# Replacements in a nanobody against a bacterial RES domain-containing protein

The target is a bacterial RES domain-containing protein: MGEVWSRVSGSFYRAVNPAHQDAALRGSRLAGRYSKPNQRTLYLSSSPEGVDAAMIAHAQGRVDELVLLKFHVEAHNIVDLRDPAVLLVAGVNLAEAVAPWQDIVKNGGEPASWKVRRLEGLGATGLIDPSRKRPGRWHLTLFRWNSADAPRVALD

The starting nanobody, numbered sequentially along the chain: EVQLLESGGGLVQPGGSLRLSCAASGRTDSIGSMGWFRQAPGKGREFVATINLLLGSTYYGDSVKGRFTISRDNSKNTAYLQMNSLRAEDTAVYYCAASEKWLIGSRRPEYYDYWGQGTQVTVSS

Computed backbone of the complex, before any changes:
């Protein structure tokens, strides 16, 4: 079996609407790379530069009015899709995971990246994927948080 | 506590240039964004420009895009507003403002926690 799970500790970033800053820890119920509509998911960036503010504003129906927030995260059972050995064991095709997804969803389809969410059923609390826009950076996606035996996320 | 002190205001001819400075003091490590607003007599406060101090990204009001540039020094917690191609309608008191938040495009005064006393800019022939 080997260790497919990683632990993550550190600072992460997300842009949110300043009017709803108090709800920053609720995550998103909108369709995303690894989430169907109403599938609560917290999308975080490993760097402030990696936050795609235009993408977030578009997905939330808002334009040009966001605040960048910093979170401290302590997480376990994370699947690191940057590691080829992990990809093999987890059965994840990285090209499908990081492929463009938005037009497929807009046209009523299901992007291949949604299949990656099956890892939640196998015990994953989240995943790491590489940033295609920022080489050397990465994103942390949490499937659950701040509940019993889940990753802990606190606003800094 | 953060204190903001504007300087560089004055009288300038139409078409001229002026550079405003805003020096922050106090708990400056808590500042995430710095910006400028202006207020002409009898009018509301108008957003001019802001800079996100973490990302370095800048945002401008529609009336000043292409003419004004906001910037900062590396280490002195000073923001600058370079104002070029000045017009009579740019005449106002210019206020430096700062936010503890890393603002992305926010134009609303309520997102700014600290305000300077203002510096007068007058564009007159």
């Amino acid at each position: 079996m080997g260790e497919v799970w990683s632990r993550v500790s550190g600072s992460f970033y997300r842009a949110v609407n300043p009017a709803h800053q108090d709800a920053a820890l609720r995550g998103s119920r909108l369709a995303g790379r690894y989430s169907k509509p109403n599938q609560r998911t917290l999308y975080l960036s490993s760097s402030p530069e990696g936050v795609d503010a235009a993408m977030i504003a578009h997905a939330q129906g808002r334009v040009d009015e966001l605040v960048l927030l910093k979170f401290h995260v302590e997480a376990h059972n994370i699947v690191d899709l940057r590691d080829p050995a992990v990809l093999l064991v987890a059965g994840v095709n990285l090209a499908e995971a990081v492929a463009p997804w938005q037009d497929i969803v807009k046209n009523g389809g299901e992007p291949a990246s949604w299949k990656v969410r099956r890892l939640e059923g196998l015990g994953a609390t989240g995943l790491i994927d590489p940033s295609r826009k920022r080489p050397g950076r990465w994103h942390l996606t949490l499937f659950r948080w701040n509940s019993a035996d889940a990753p802990r996320v606190a606003l800094d | 506590e953060v204190q903001l002190l504007e300087s560089g205001g004055g009288l300038v001819q139409p078409g001229g240039s002026l550079r405003l400075s805003c020096a922050a003091s106090g708990r400056t490590d808590s500042i995430g964004s710095m910006g400028w607003f202006r207020q002409a007599p009898g009018k509301g406060r108008e957003f001019v420009a802001t800079i996100n101090l973490l990302l370095g990204s800048t945002y401008y009001g529609d009336s000043v895009k292409g003419r004004f540039t906001i910037s900062r020094d590396n280490s002195k917690n000073t923001a600058y507003l370079q104002m070029n191609s000045l017009r009579a309608e740019d005449t106002a008191v210019y206020y430096c403002a700062a936010s503890e938040k890393w603002l992305i495009g926010s134009r609303r005064p309520e997102y700014y926690d600290y305000w300077g006393q203002g510096t007068q800019v007058t564009v007159s022939s």

All structures are computed, and each verdict on binding is a prediction drawn from the modelled interface, not a measurement.

1. I104V/G105E/S106H changes three consecutive CDR3 residues. I104 lies against target L66 and shares a backbone hydrogen bond with it, while G105 grazes target D64 and S106 grazes P18 and D64 through L66. The variant is expected to be a much weaker binder, so the starting design remains the baseline. No reliable binding mode emerges, leaving no contacts to show which replacement is responsible.

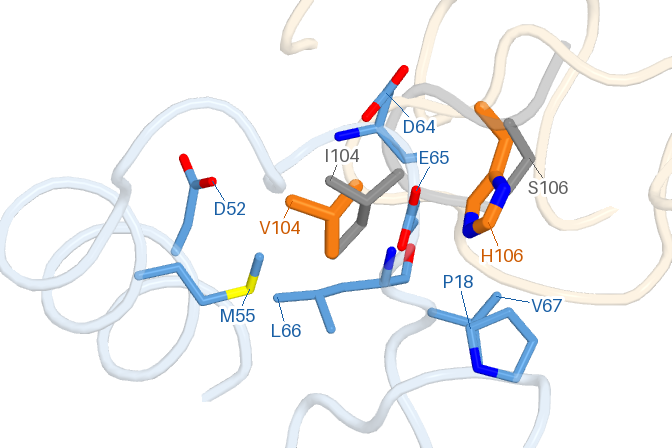
I104V and S106H near target P18, D64, E65 and L66, with old side chains gray, new ones orange and target residues blue. In every panel, a dashed line is a polar contact in that particular model; only those that persist from model to model count as bonds in the text.

2. L54F puts an aromatic ring in CDR2, where the leucine rests on P48 in a target helix. The predicted effect is negative. F54 keeps P48 and reaches target L68, as does binder I104. These added contacts do not explain the loss, though the rigid ring may fit less comfortably than leucine.

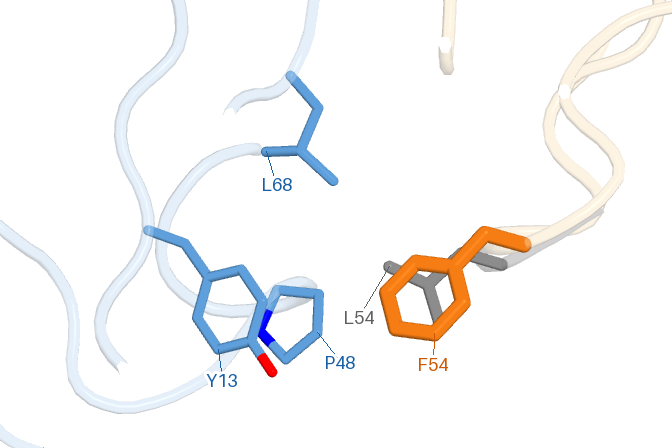
L54F beside target Y13, P48 and L68.

3. L54Y/Y111E replaces the same leucine on target P48, along with the CDR3 tyrosine that covers P18 in a target loop. The modelled interaction gets much weaker, and the nanobody cannot be placed with confidence. Another ring at 54 may be unwelcome, and glutamate at 111 could be repelled by nearby target E65, but the two effects cannot be separated.

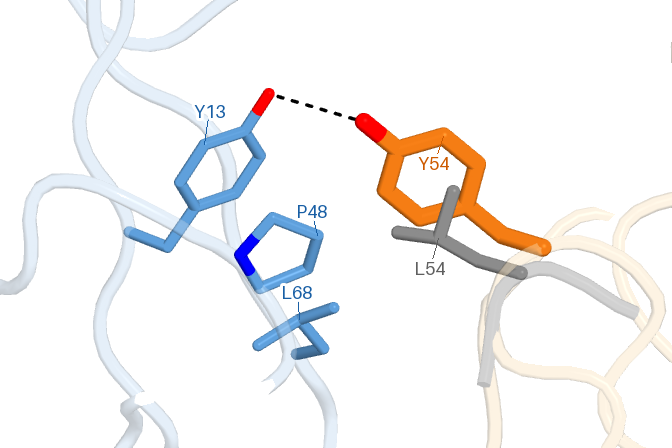
L54Y with target Y13, P48 and L68.

4. K101Q removes the charge from a CDR3 residue lying along target Q21 and V67. Predicted binding is essentially unchanged, and the baseline keeps its lysine. Glutamine holds on to V67 and trades packing against Q21 for a hydrogen bond, apparently an even exchange here.

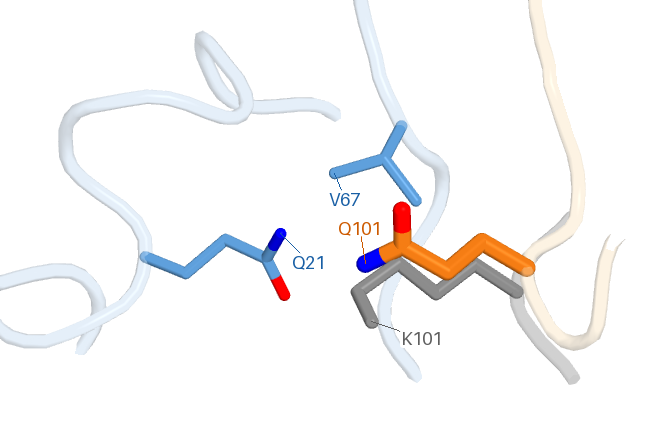
K101Q next to target Q21 and V67.

5. L103Y enlarges a CDR3 side chain that only brushes target L66 and V67. The replacement is predicted to boost binding and enters the baseline. Y103 settles against target P18 and V67. The ring probably spans the space between the loop proline and the strand valine, burying nonpolar surface that leucine covers poorly.

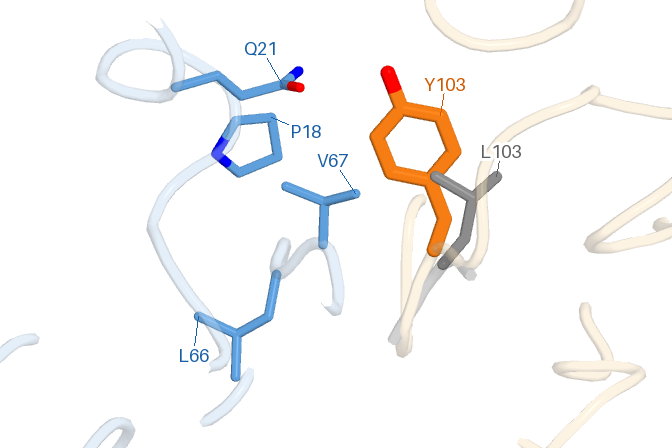
L103Y among target P18, Q21, L66 and V67.

6. L55I/S106A alters a CDR2 leucine touching target P48, E49 and L68, and a CDR3 serine at the fringe of target D64 and E65. The modelled interaction gets stronger, and both replacements are carried forward. I55 has the same partners as leucine, and A106 stays peripheral. Elsewhere, binder I104 gains target L68, and binder Y111 forms a hydrogen bond to E65. The benefit may come from a small resettling of the loops, which cannot be assigned to either replacement alone.

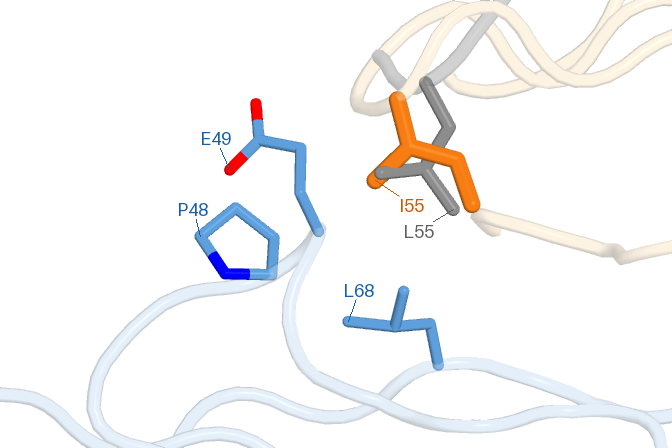
L55I against target P48, E49 and L68.

7. I55Y/I104K/G105S changes the isoleucine on target P48, E49 and L68, the isoleucine on target A53, L66 and L68, and the glycine skirting D64 and E65. The predicted effect is strongly negative, with no dependable arrangement of the complex. Burying lysine among nonpolar side chains is a plausible cause, although the bulk of Y55 or the loss of glycine's flexibility could contribute.

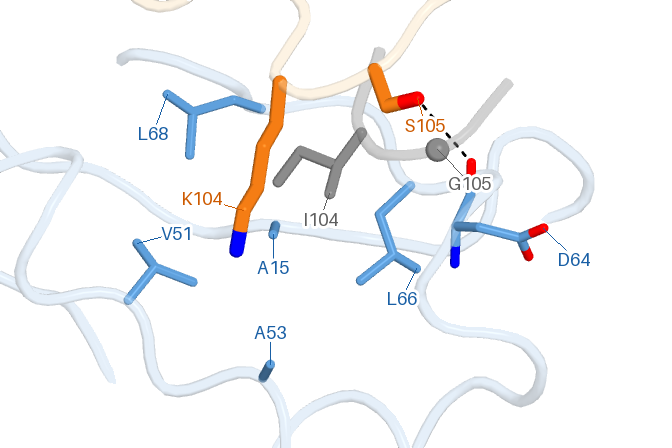
I104K and G105S near target A53, D64, L66 and L68.

8. K101Q/I104Y replaces the lysine, which in this baseline touches target V67 and both packs and hydrogen-bonds with Q21, and the isoleucine on target A53, L66 and L68. This variant is expected to be a weaker binder. Q101 retains V67 and the hydrogen bond, while Y104 keeps the isoleucine's contacts and adds V67. Binder I55, however, loses target E49 and L68. The larger ring may push CDR2 aside, but the reduced packing at 101 could also account for the result.

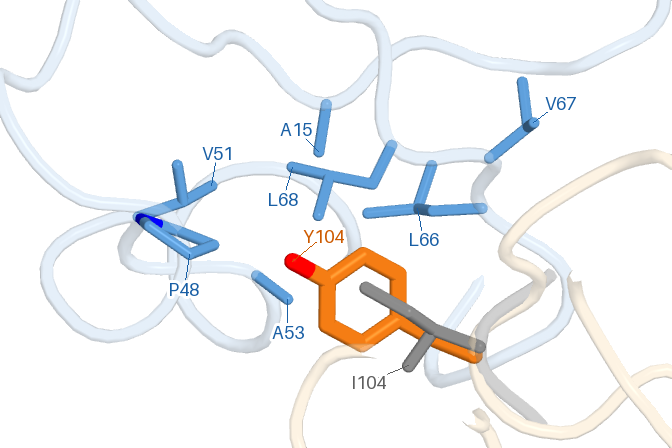
I104Y surrounded by target A53, L66, V67 and L68.

9. T28I/I55L/W102L involves all three CDRs. T28 has no persistent partner, I55 meets target P48, E49 and L68, and W102 lies across target L68 and K70, with a backbone hydrogen bond to L68. Together they are predicted to diminish binding sharply. L102 keeps its hold on L68 but loses K70, and I28 still makes no lasting contact. Binder L55 and I104 both leave L68, and binder Y111 loses its bond to E65. Removing the broad indole from the target strand probably matters, though it is not tested alone.

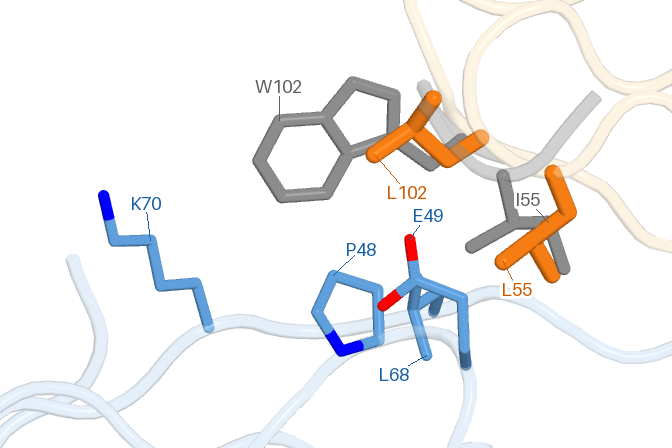
W102L and I55L with target P48, E49, L68 and K70.

10. K101Q returns alone, now on a baseline whose lysine hydrogen-bonds to target Q21 as well as lying against Q21 and V67. The predicted effect is negative. Glutamine preserves the bond and the V67 contact but gives up the packing on Q21. Because lysine already supplies the hydrogen bond here, the previously even exchange seems to become a net loss.

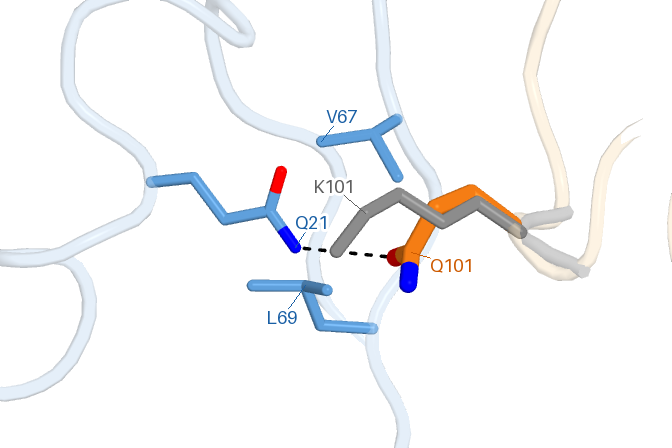
K101Q beside target Q21, V67 and L69.

11. I104Y/Y111R replaces the isoleucine on target A53, L66 and L68, and the tyrosine that touches target P18 and hydrogen-bonds to E65. The modelled interaction stays about as strong, and the baseline stands. Y104 adds target A15 and V67, while R111 keeps only P18. Binder Y59 picks up target R62 and D64, but binder I55 loses L68. Binder R107 and R108 lose their bonds to E65, and R107 approaches the like charge of R62. Gains and losses appear to cancel.

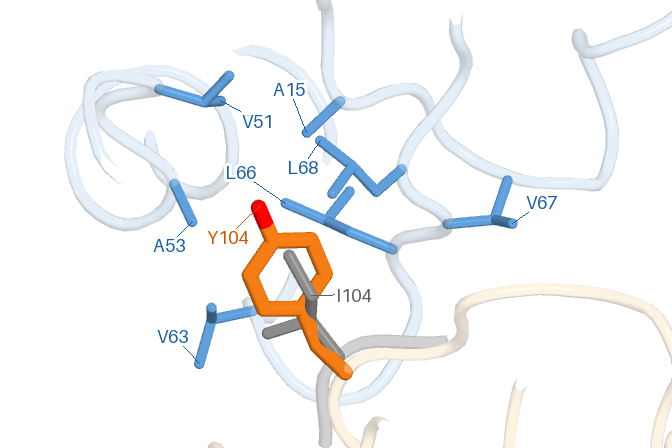
I104Y among target A15, A53, L66, V67 and L68.

12. I55L/I104L/Y111R turns both isoleucines that meet target L68 into leucines, and again replaces the tyrosine on target P18 and E65. The combination is predicted to diminish binding. R111 touches P18 and forms a salt bridge with E65, while binder R108 loses its own and binder R107 gains one with target D64. Neither leucine reaches L68, which suggests that the rearranged charge pairs cannot make up for poorer nonpolar packing.

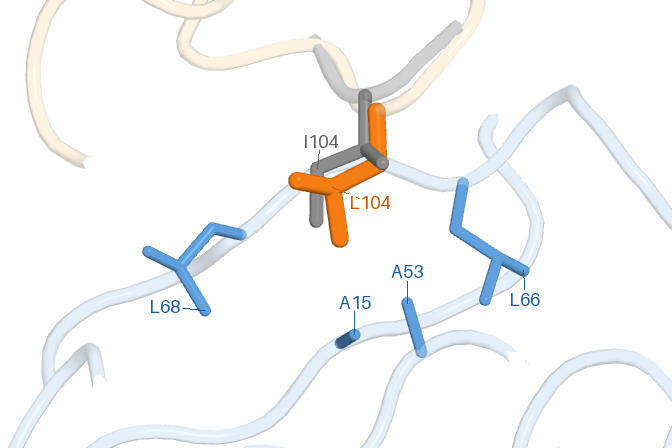
I104L with target A15, A53, L66 and L68.

13. I55M puts a longer, unbranched side chain where isoleucine contacts target P48, E49 and L68. The variant is expected to be a far weaker binder. Methionine keeps P48 and L68 but loses E49. That seems little for so large an effect, and the cost of ordering a flexible chain at a site suited to a compact one may add to it.

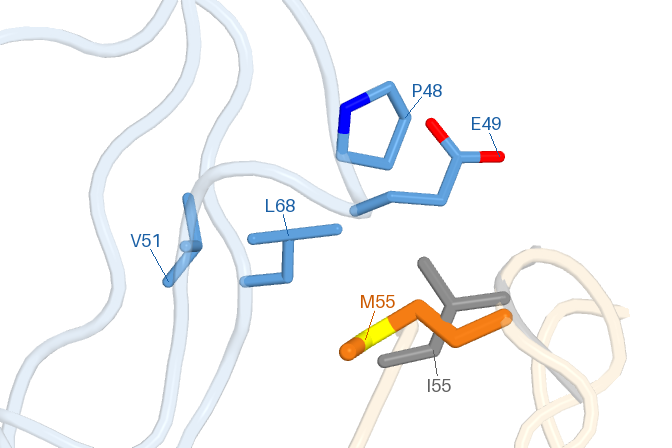
I55M near target P48, E49, V51 and L68.

14. K101Q/G105N/Y111R changes the lysine on target Q21 and V67, the glycine that skims D64 and E65, and the tyrosine on P18 and E65. The predicted effect is positive, and all three join the baseline. N105 lies against target A59 and E65 and hydrogen-bonds to the backbone of D64 and L66. R111 keeps P18 and makes a salt bridge with E65, while Q101 retains V67 and the Q21 bond. Since K101Q alone is unfavorable on the same background, the gain probably comes from the asparagine amide gripping the target loop, the new charge pair, or both.

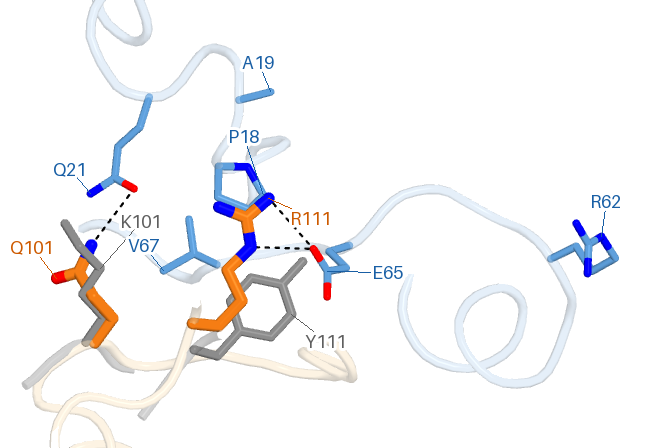
Y111R and K101Q with target P18, Q21, E65 and V67.

15. S57T/Y59W/Y103T alters a CDR2 serine just within reach of target I56, a CDR2 tyrosine on target A59 and Q60, and the CDR3 tyrosine on P18 and V67. The modelled interaction gets weaker. T57 and W59 merely graze target D52, and T103 hardly reaches L66. Binder N105 leaves E65 and swaps its bonds to D64 and L66 for one to the backbone of target V63. Losing the packing of both tyrosines is the likely cost.

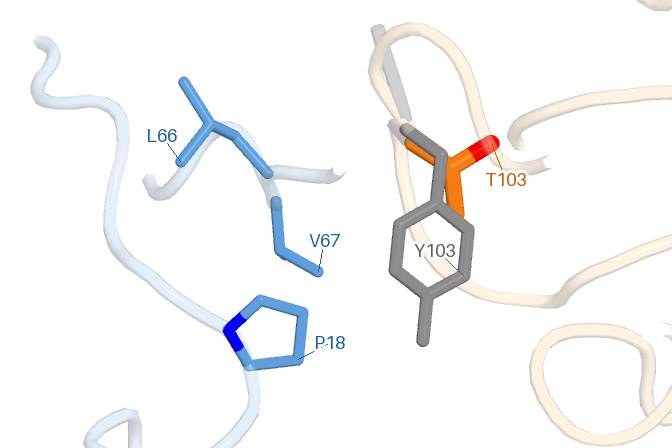
Y103T beside target P18, L66 and V67.

16. I104L/A106L replaces the isoleucine on target L66 and L68 and the alanine at the edge of E65. The pair is predicted to diminish binding greatly. L104 keeps L68 and the backbone bond to L66 but no longer packs against L66. L106 presses on E65, and binder R111 loses target P18. Altered branching at 104 and extra bulk at 106 may each unseat CDR3.

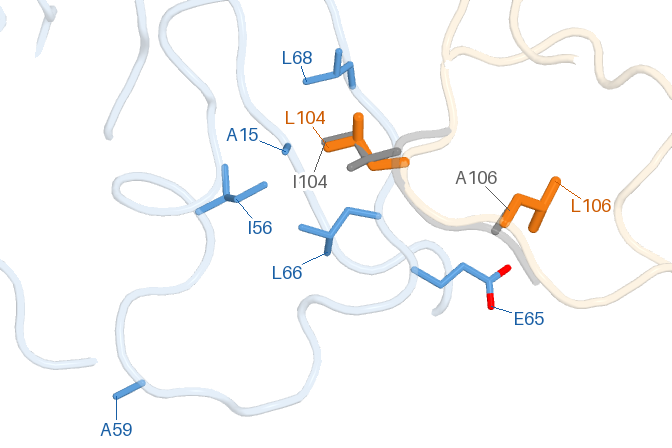
I104L and A106L near target A59, E65, L66 and L68.

The best design is variant 14, which carries L55I/K101Q/L103Y/G105N/S106A/Y111R and is expected to be a much stronger binder than the starting nanobody: EVQLLESGGGLVQPGGSLRLSCAASGRTDSIGSMGWFRQAPGKGREFVATINLLIGSTYYGDSVKGRFTISRDNSKNTAYLQMNSLRAEDTAVYYCAASEQWYINARRPERYDYWGQGTQVTVSS

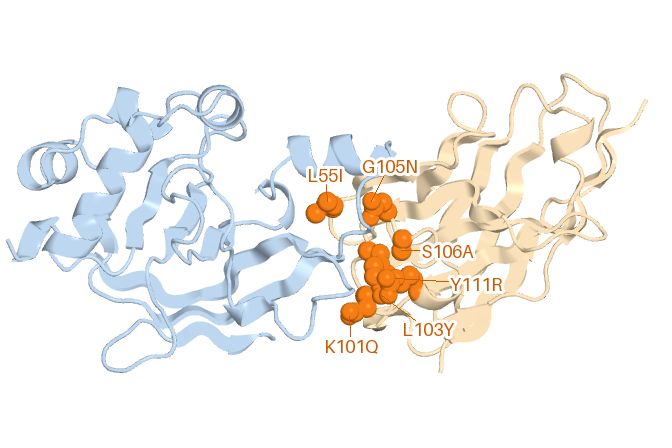
The final complex, with the target pale blue, the binder pale orange and side chains that differ from the start as orange spheres.

The predictions favor a CDR3 that pairs with the target's backbone, binder W102 with L68 and binder I104 with L66, and covers the surrounding nonpolar surface. That suggests a broad aromatic at 102 over target L68 and K70, tyrosine at 103 between target P18 and V67, and isoleucine at 104, where tyrosine at best breaks even in combination. In CDR2 they favor branched aliphatic side chains, L54 and I55, around target P48, with binder Y59 on target A59 and Q60.

Along the target loop at D64 and E65, the preference is for hydrogen-bond donors and positive charge. Binder N105 and R107 bond to the loop's backbone, R108 and R111 pair with E65, and position 106 stays small. Glutamine at 101 comes with the best combination but shows no predicted benefit alone.

The clearest things to avoid are phenylalanine at 54 and methionine at 55, each tested singly. Combined replacements also argue, less directly, against tyrosine at 54 or 55, smaller side chains at 102 or 103, leucine, valine or lysine at 104, bulk at 106, and glutamate facing the target's acidic loop.